Scientist: The target is a helix-turn-helix domain-containing protein from Mycobacteriaceae: MTPVSDPSAIDLARRLGSLLAALRQERKLTQEQVAEAAGISRNHLQLLESGLSNRSGAPANPRLSTLIALAQVLGTDVPTVVRSVFNAADSHVPERLEPTIAVWSKELFSQ

The starting nanobody, numbered sequentially, is: DVQLVESGGGLVQPGGSLRLSCAASESLFGLFIMAWYRQGPGEQRELVAVITGGGTAEYADSVKGRFTISRDNAKNMVYLLMSNLRPEDTAVYYCNRLRGGPWGQGTQVTVSS

Folding the sequences together gives this model.
């Protein structure tokens, strides 16, 4: 799906990209470091941070698995990222939070 | 620069309670997973509890049911309520972002009769 006619999707993609870049910069990480740790290419992360899915300008629409991997590297969680992106758009976001941290937190404590 | 100030430690008897506080100075506080760690005498620092920006928490098995992590994103604060304390909980306690640094000075908790 490559929708470019929906201003909401374009705005959400830009906000997600800006948020990902801000989190990366606050942790003092390069695009290469984050991309390698998340299992994606640096070019892919560069496009995501620019709000794009490809060089022809389609808005970013990353897979959930990509968001989960990036969130783990950046020290956040997908529900918090999504809430921030949608709150800035002043749009409806489900009030229920997914317990995403519970899934991978067992690995954190099983050291 | 991130600055972390832990407080609320002290000397308590076994079975007692303490509430630790962590003041954080960072612009994206509400987005980061925050954590409490502890380091006992001669031990490596270990993860004790984590909390997401949205308030979902998880705990090490050794403290589950006795400790409660919470946060106040408006005040950039993280808390650790410790109940039913045991001598093995004796440690310096630190807060930080999950997999973060640099570290604060921590706050000493000593559980002794």
């Amino acid at each position: 799906m490559t929708p470019v006619s929906d201003p909401s999707a374009i705005d959400l993609a830009r906000r997600l990209g800006s948020l990902l870049a801000a989190l990366r910069q606050e942790r003092k990480l390069t695009q290469e470091q984050v991309a390698e740790a998340a299992g994606i290419s640096r070019n892919h992360l560069q496009l995501l941070e620019s709000g794009l899915s490809n060089r022809s300008g389609a808005p970013a629409n990353p897979r959930l698995s990509t968001l989960i991997a990036l969130a783990q590297v950046l020290g956040t969680d997908v529900p918090t990222v999504v809430r921030s992106v949608f709150n800035a758009a002043d749009s409806h976001v489900p009030e229920r939070l997914e317990p995403t941290i519970a899934v991978w937190s067992k690995e954190l404590f099983s050291q | 620069d991130v600055q972390l100030v832990e407080s609320g430690g002290g000397l308590v008897q076994p079975g007692g309670s303490l509430r630790l506080s962590c003041a954080a100075s960072e612009s994206l506080f509400g987005l980061f997973i925050m954590a409490w760690y502890r380091q006992g005498p001669g031990e490596q620092r270990e993860l004790v509890a984590v909390i997401t920006g949205g308030g979902t928490a998880e705990y090490a098995d050794s403290v589950k049911g006795r400790f409660t992590i919470s946060r106040d994103n408006a005040k950039n604060m993280v808390y650790l309520l410790m109940s039913n304390l045991r001598p093995e909980d004796t440690a310096v306690y630190y807060c930080n972002r999950l997999r973060g640094g640099p570290w604060g000075q921590g706050t000493q908790v000593t559980v002794s009769s």

Colleague: Every structure and outcome here reflects a computed view of the interface, not a laboratory measurement.

Scientist: How would binding shift if the binder took on phenylalanine 32 to methionine, isoleucine 33 to lysine, threonine 52 to tyrosine and glycine 54 to aspartate?

Colleague: It would probably weaken sharply, so the starting design remains our reference. Originally, binder Phe32 rests against target Leu23, Glu26 and Arg27, and binder Ile33 against target Gly75, Thr76 and Trp104. The variant has no reliable pose. Disrupting that packing may hurt, but no single replacement can be blamed.

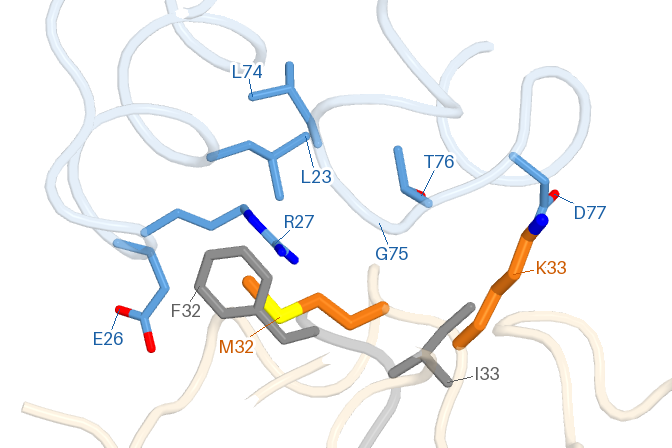
Isoleucine 33 to lysine and phenylalanine 32 to methionine, with old side chains gray, new ones orange and target residues, including Leu23 and Gly75, blue. Here and below, any dashes link polar atoms that lie close in one sampled model; the text follows the consensus of the predictions, so the two can differ.

Scientist: What is the impact of leucine 31 to phenylalanine?

Colleague: Strongly negative, most likely. Binder Leu31, in the CDR1 loop, nestles against target Leu19 and Leu23, with its backbone hydrogen-bonded to target Thr76. The variant cannot be placed with confidence. Perhaps the larger ring fits poorly among its present neighbors.

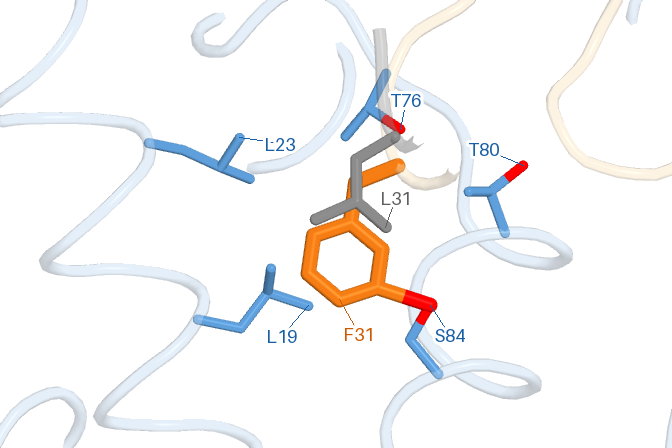
Leucine 31 to phenylalanine, with target Leu19, Leu23 and Thr76.

Scientist: Does glycine 54 to leucine improve on the reference?

Colleague: Yes, predicted binding improves, and this becomes the reference. Binder Gly54, in CDR2, only grazes target Thr80 and Arg83. Leucine packs against both and reaches target Pro79, plausibly covering nonpolar surface that glycine leaves exposed.

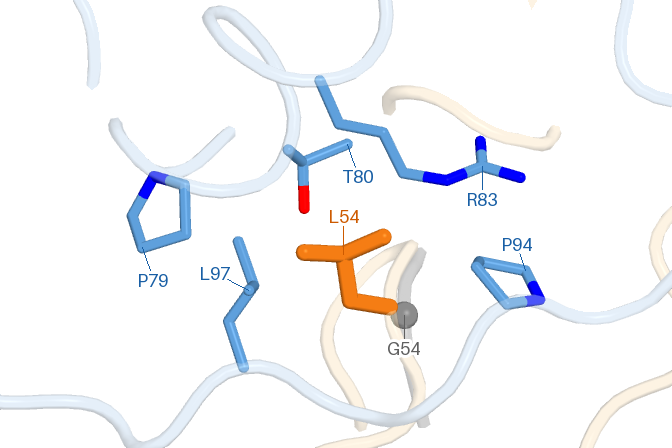
Glycine 54 to leucine, with target Pro79, Thr80 and Arg83.

Scientist: Does threonine 56 to serine push affinity up or down?

Colleague: Neither direction, the prediction suggests, so threonine stays. Losing a methyl group, this CDR2 residue trades a faint touch on target Pro99 for packing against target Glu98. Elsewhere, binder Val50 gains contact with target Ile101, while binder Ser27 loses its hydrogen bond to target Glu26. These changes may offset each other.

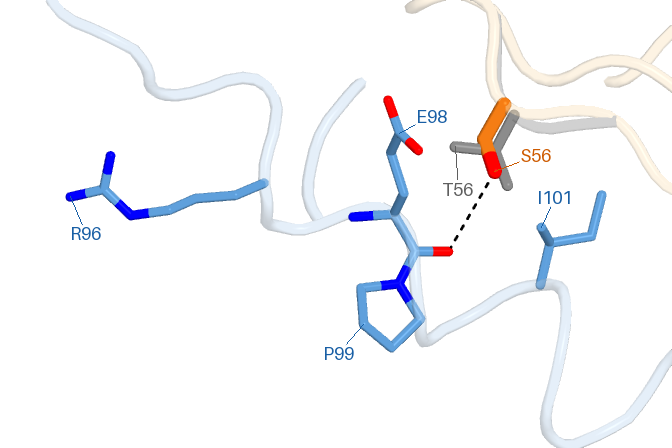
Threonine 56 to serine, with target Glu98 and Pro99.

Scientist: How would binding shift with phenylalanine 32 to leucine, isoleucine 33 to threonine, threonine 52 to alanine and glycine 53 to glutamate?

Colleague: It would likely weaken greatly, and no dependable pose emerges. Binder positions 32, 33 and 52 all lose bulk where they meet the target, while position 53 gains a negative charge near target Asp77. Lost packing or repulsion could contribute, but this round cannot separate them.

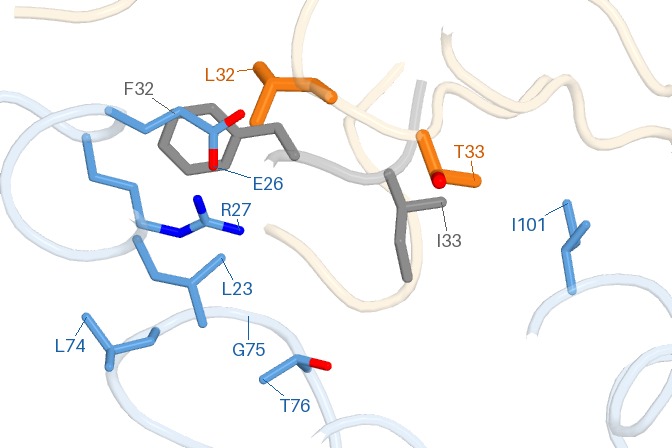
Isoleucine 33 to threonine and phenylalanine 32 to leucine, with target Leu23, Gly75 and Thr76.

Scientist: How would you describe the impact of serine 27 to glutamate?

Colleague: Very negative, most likely. Binder Ser27, in CDR1, hydrogen-bonds to target Glu26. The variant's placement is uncertain, but glutamate would plausibly repel that acidic partner, especially with the binder's own Glu26 next door.

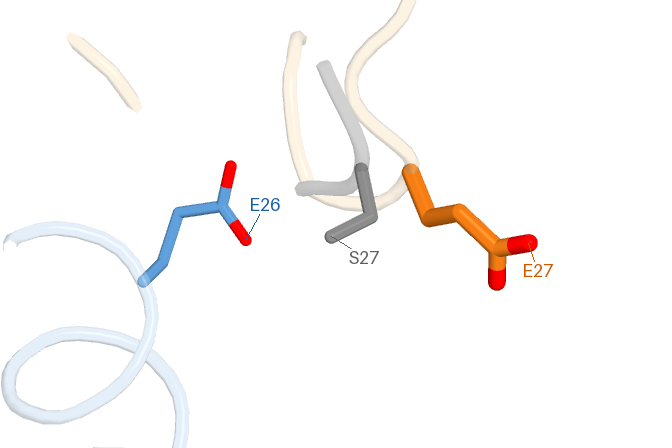
Serine 27 to glutamate, with target Glu26.

Scientist: Does binding improve with serine 27 to arginine, phenylalanine 32 to isoleucine, threonine 52 to aspartate and arginine 97 to tryptophan?

Colleague: No, predicted binding declines steeply, leaving no trustworthy pose. Binder Thr52 lies against target Asp77, so aspartate could bring like charges together. The binder also gives up the Phe32 ring and the Ser27 hydroxyl, so the cause is unresolved.

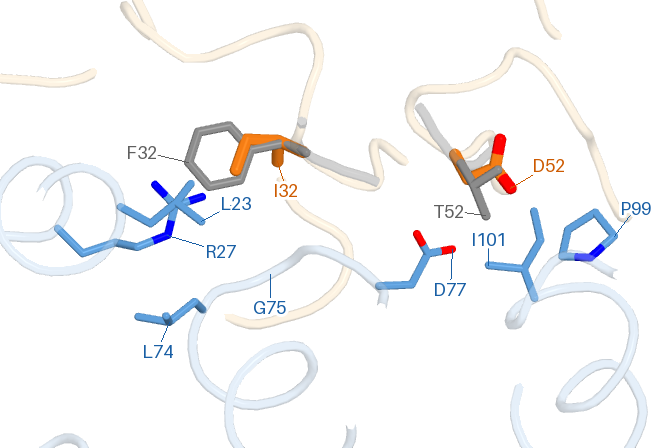
Phenylalanine 32 to isoleucine and threonine 52 to aspartate, with target Leu23, Arg27 and Asp77.

Scientist: Does glutamate 26 to glycine move affinity up or down?

Colleague: Up, as modelled, making this the reference. Binder Glu26, in CDR1, sits near target Glu26, whereas glycine makes no lasting contact. Relief of repulsion probably explains the gain, which comes despite binder Ser27 losing its hydrogen bond to that same target residue.

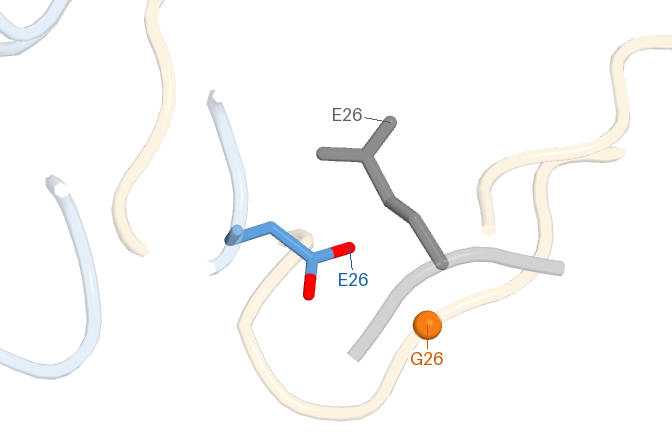
Glutamate 26 to glycine, with target Glu26.

Scientist: How would binding respond to leucine 31 to asparagine, phenylalanine 32 to asparagine, valine 50 to leucine and tyrosine 59 to glycine?

Colleague: It would probably weaken drastically, with no convincing pose. The polar asparagines seem poor substitutes for hydrophobic side chains against target Leu23. However, binder Val50 packs against target Ile101, Leu108 and Phe109, and binder Tyr59 brushes that Phe109, so those replacements could also matter.

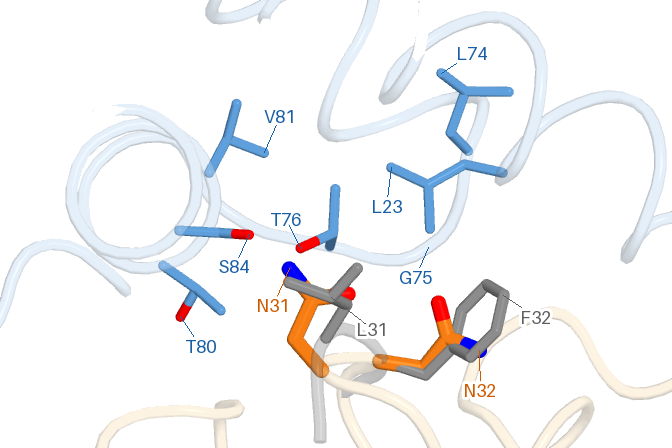
Leucine 31 to asparagine and phenylalanine 32 to asparagine, laid onto the earlier design's pose, with target Leu23 and Thr76.

Scientist: What impact does threonine 56 to serine have on the current reference?

Colleague: Negligible, most likely, and threonine is kept. Binder Thr56 now packs against target Pro99, while serine only skims target Glu98. That proline contact apparently contributes little.

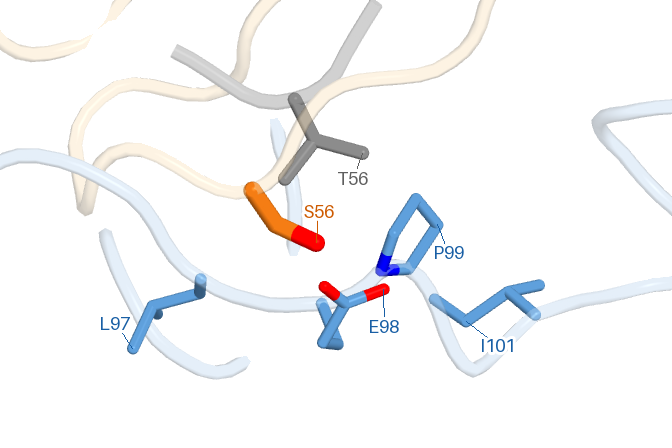
Threonine 56 to serine, with target Leu97, Glu98 and Pro99.

Scientist: Does glycine 100 to leucine improve binding?

Colleague: No, predicted binding declines. In CDR3, leucine turns a light touch on target Arg27 into packing, and binder Leu31 and Gly53 gain contacts with target Thr80. But binder Arg99 loses its backbone hydrogen bond to target Arg27. Glycine may permit a loop shape that supports this bond.

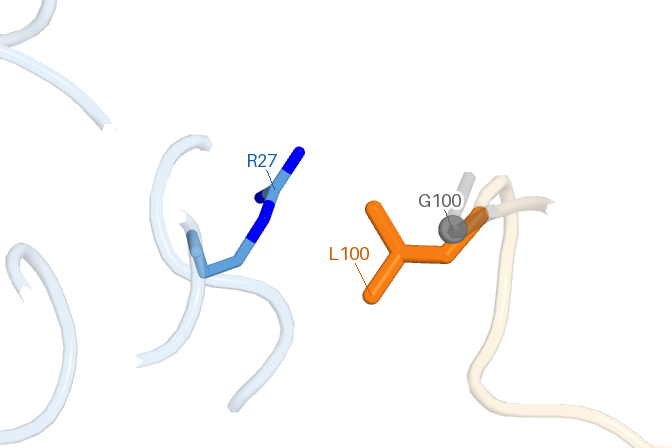
Glycine 100 to leucine, with target Arg27.

Scientist: Which way does affinity go with leucine 54 to phenylalanine, threonine 56 to arginine, tyrosine 59 to leucine and glycine 100 to glutamate?

Colleague: Down, by prediction. Binder Phe54 keeps contact with target Arg83 and Leu97 but loses Pro79 and Thr80, and binder Arg56 meets target Ile101 instead of Pro99. Binder Glu100 forms a salt bridge with target Arg27, yet the backbone bond from binder Arg99 disappears again. That fits a role for glycine, though this round isolates no replacement.

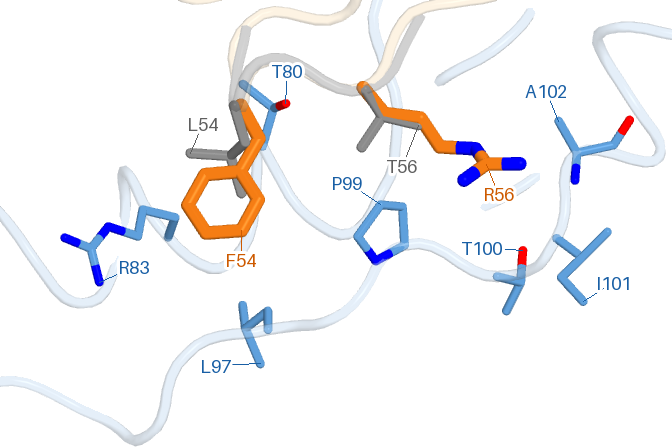
Leucine 54 to phenylalanine and threonine 56 to arginine, with target Arg83, Leu97 and Ile101.

Scientist: How would binding shift with arginine 97 to lysine?

Colleague: It would probably not shift, so arginine stays. Binder Arg97, in CDR3, hydrogen-bonds to the backbone of target Glu26 but lies near the positive target Arg27. Lysine merely grazes target Glu26, perhaps shedding an attraction and a repulsion together.

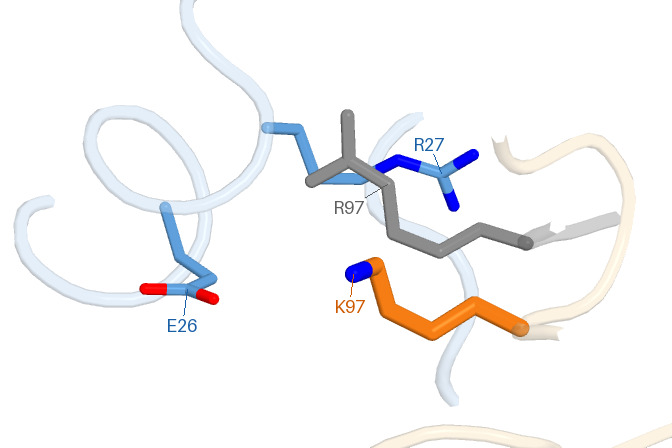
Arginine 97 to lysine, with target Glu26 and Arg27.

Scientist: What is the impact of leucine 98 to alanine?

Colleague: Most likely negligible, and the reference stands. Binder Leu98 lies against target Trp104 and Leu108, while alanine reaches only the latter. Binder Arg99 gains contact with target Gly75, and binder Thr52, Thr56 and Ala60 lose some packing. Bulk at this CDR3 position seems dispensable.

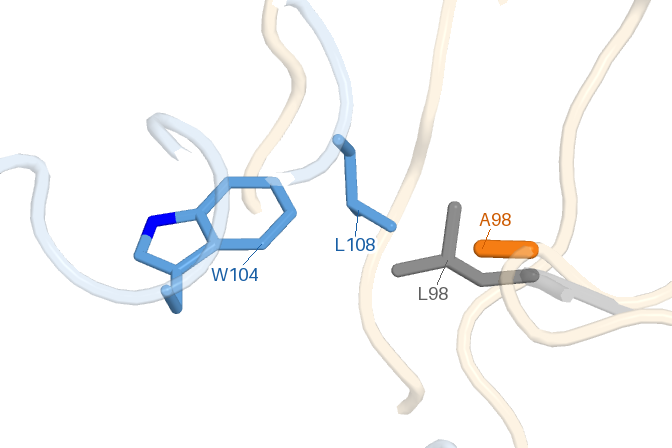
Leucine 98 to alanine, with target Trp104 and Leu108.

Scientist: Does leucine 54 to asparagine improve on the reference?

Colleague: No, binding is predicted to decline. Binder Leu54 covers target Pro79, Thr80, Arg83 and Leu97. Asparagine offers a hydrogen bond to target Arg83 instead, apparently too little to repay the lost packing. Binder Thr56 also loses its hold on target Pro99.

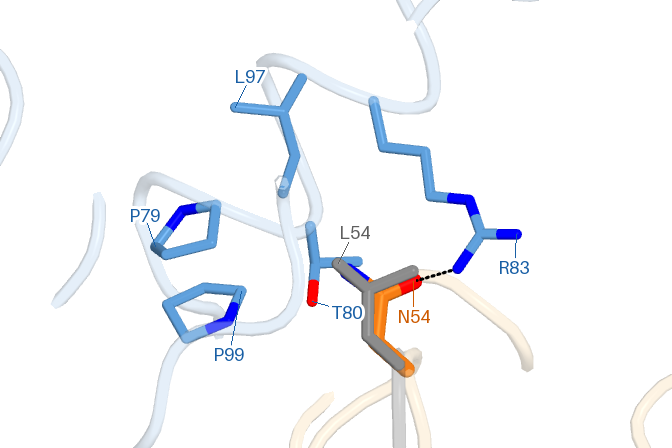
Leucine 54 to asparagine, with target Pro79, Thr80 and Arg83.

Scientist: Is affinity pushed up or down by glycine 30 to arginine, leucine 31 to phenylalanine, phenylalanine 32 to tyrosine and threonine 56 to serine?

Colleague: Up, in the prediction, and all four enter the reference. Binder Phe31 keeps leucine's contacts and adds target Thr80 and Ser84, which binder Arg30 only brushes. Binder Tyr32 stops packing against target Arg27 but stays on Leu23 and Glu26, hydrogen-bonding to the latter. Binder Ser56 has no steady partner, and binder Ile33 loses its packing against target Gly75.

Phe31 alone is strongly unfavorable in the starting design, so its effect seems to depend on the surrounding sequence. No individual replacement can take the credit.

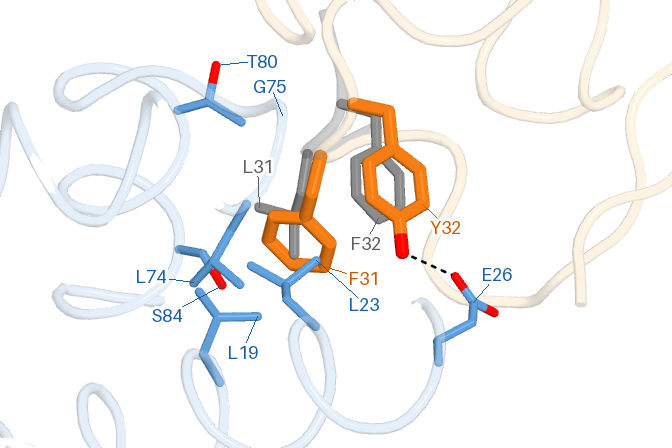
Leucine 31 to phenylalanine and phenylalanine 32 to tyrosine, with target Leu19, Leu23, Glu26, Thr80 and Ser84.

Scientist: How would binding shift with leucine 54 to aspartate?

Colleague: It would likely weaken, so leucine stays. Aspartate forms a salt bridge with target Arg83, but gives up target Pro79 and Thr80 and sits near the negative target Asp77. The pose moves, and binder Ile33 regains its packing on target Gly75. Meanwhile, the binder's framework residues Leu47 and Ala60 lose target Phe109, and Leu47 also loses target Leu108. Again, a polar interaction seems a poor trade for leucine's packing.

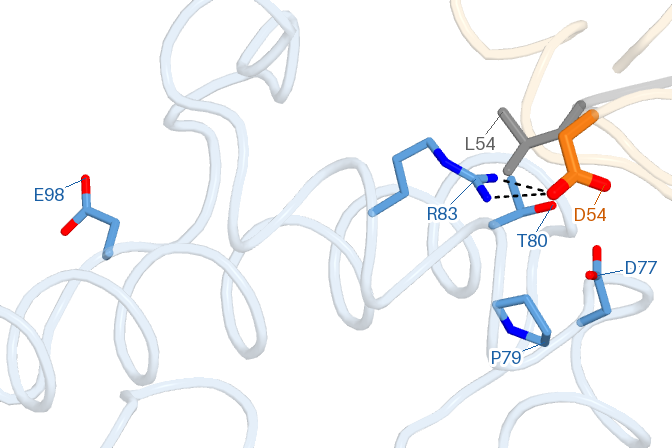
Leucine 54 to aspartate, with target Asp77, Pro79, Thr80 and Arg83.

Scientist: Which design comes out best overall?

Colleague: The one combining glutamate 26 to glycine, glycine 30 to arginine, leucine 31 to phenylalanine, phenylalanine 32 to tyrosine, glycine 54 to leucine and threonine 56 to serine. It is predicted to bind far better than the start, with moderate confidence in its interface: DVQLVESGGGLVQPGGSLRLSCAASGSLFRFYIMAWYRQGPGEQRELVAVITGLGSAEYADSVKGRFTISRDNAKNMVYLLMSNLRPEDTAVYYCNRLRGGPWGQGTQVTVSS

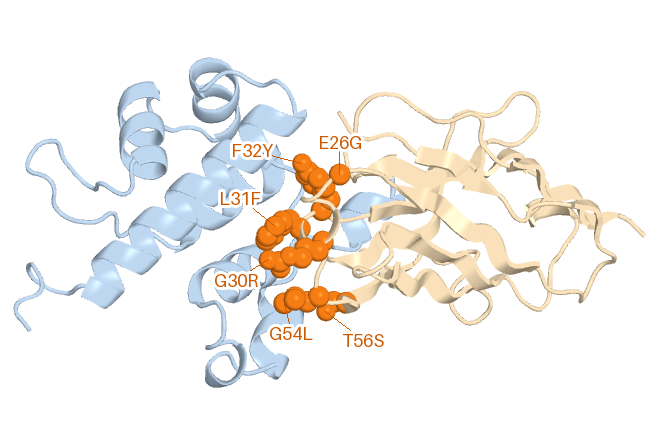
The final complex, with the target pale blue, the binder pale orange and side chains that differ from the start as orange spheres.

Scientist: What does this target want from a binder?

Colleague: The predictions favor hydrophobic side chains at binder positions 28, 31 and 32 against the target helix bearing Leu19 and Leu23, with Phe31 and Tyr32 supported only as part of a combination. At binder position 54 they prefer leucine, lying across target Pro79, Thr80 and Arg83, to glycine, asparagine or aspartate. Binder Leu47, Val50, Ala60 and Leu98 supply nonpolar cover for target Leu108 and Phe109.

The favored design also keeps backbone hydrogen bonds from binder positions 31, 33 and 99 to target Thr76, Gly75 and Arg27 respectively, the last apparently helped by binder Gly100. Binder positions 56, 97 and 98 tolerate serine, lysine and alanine respectively.

The predictions argue against glutamate at binder positions 26 and 27, near target Glu26, against bulk at position 100, and against giving up packing at position 54 for a hydrogen bond or salt bridge.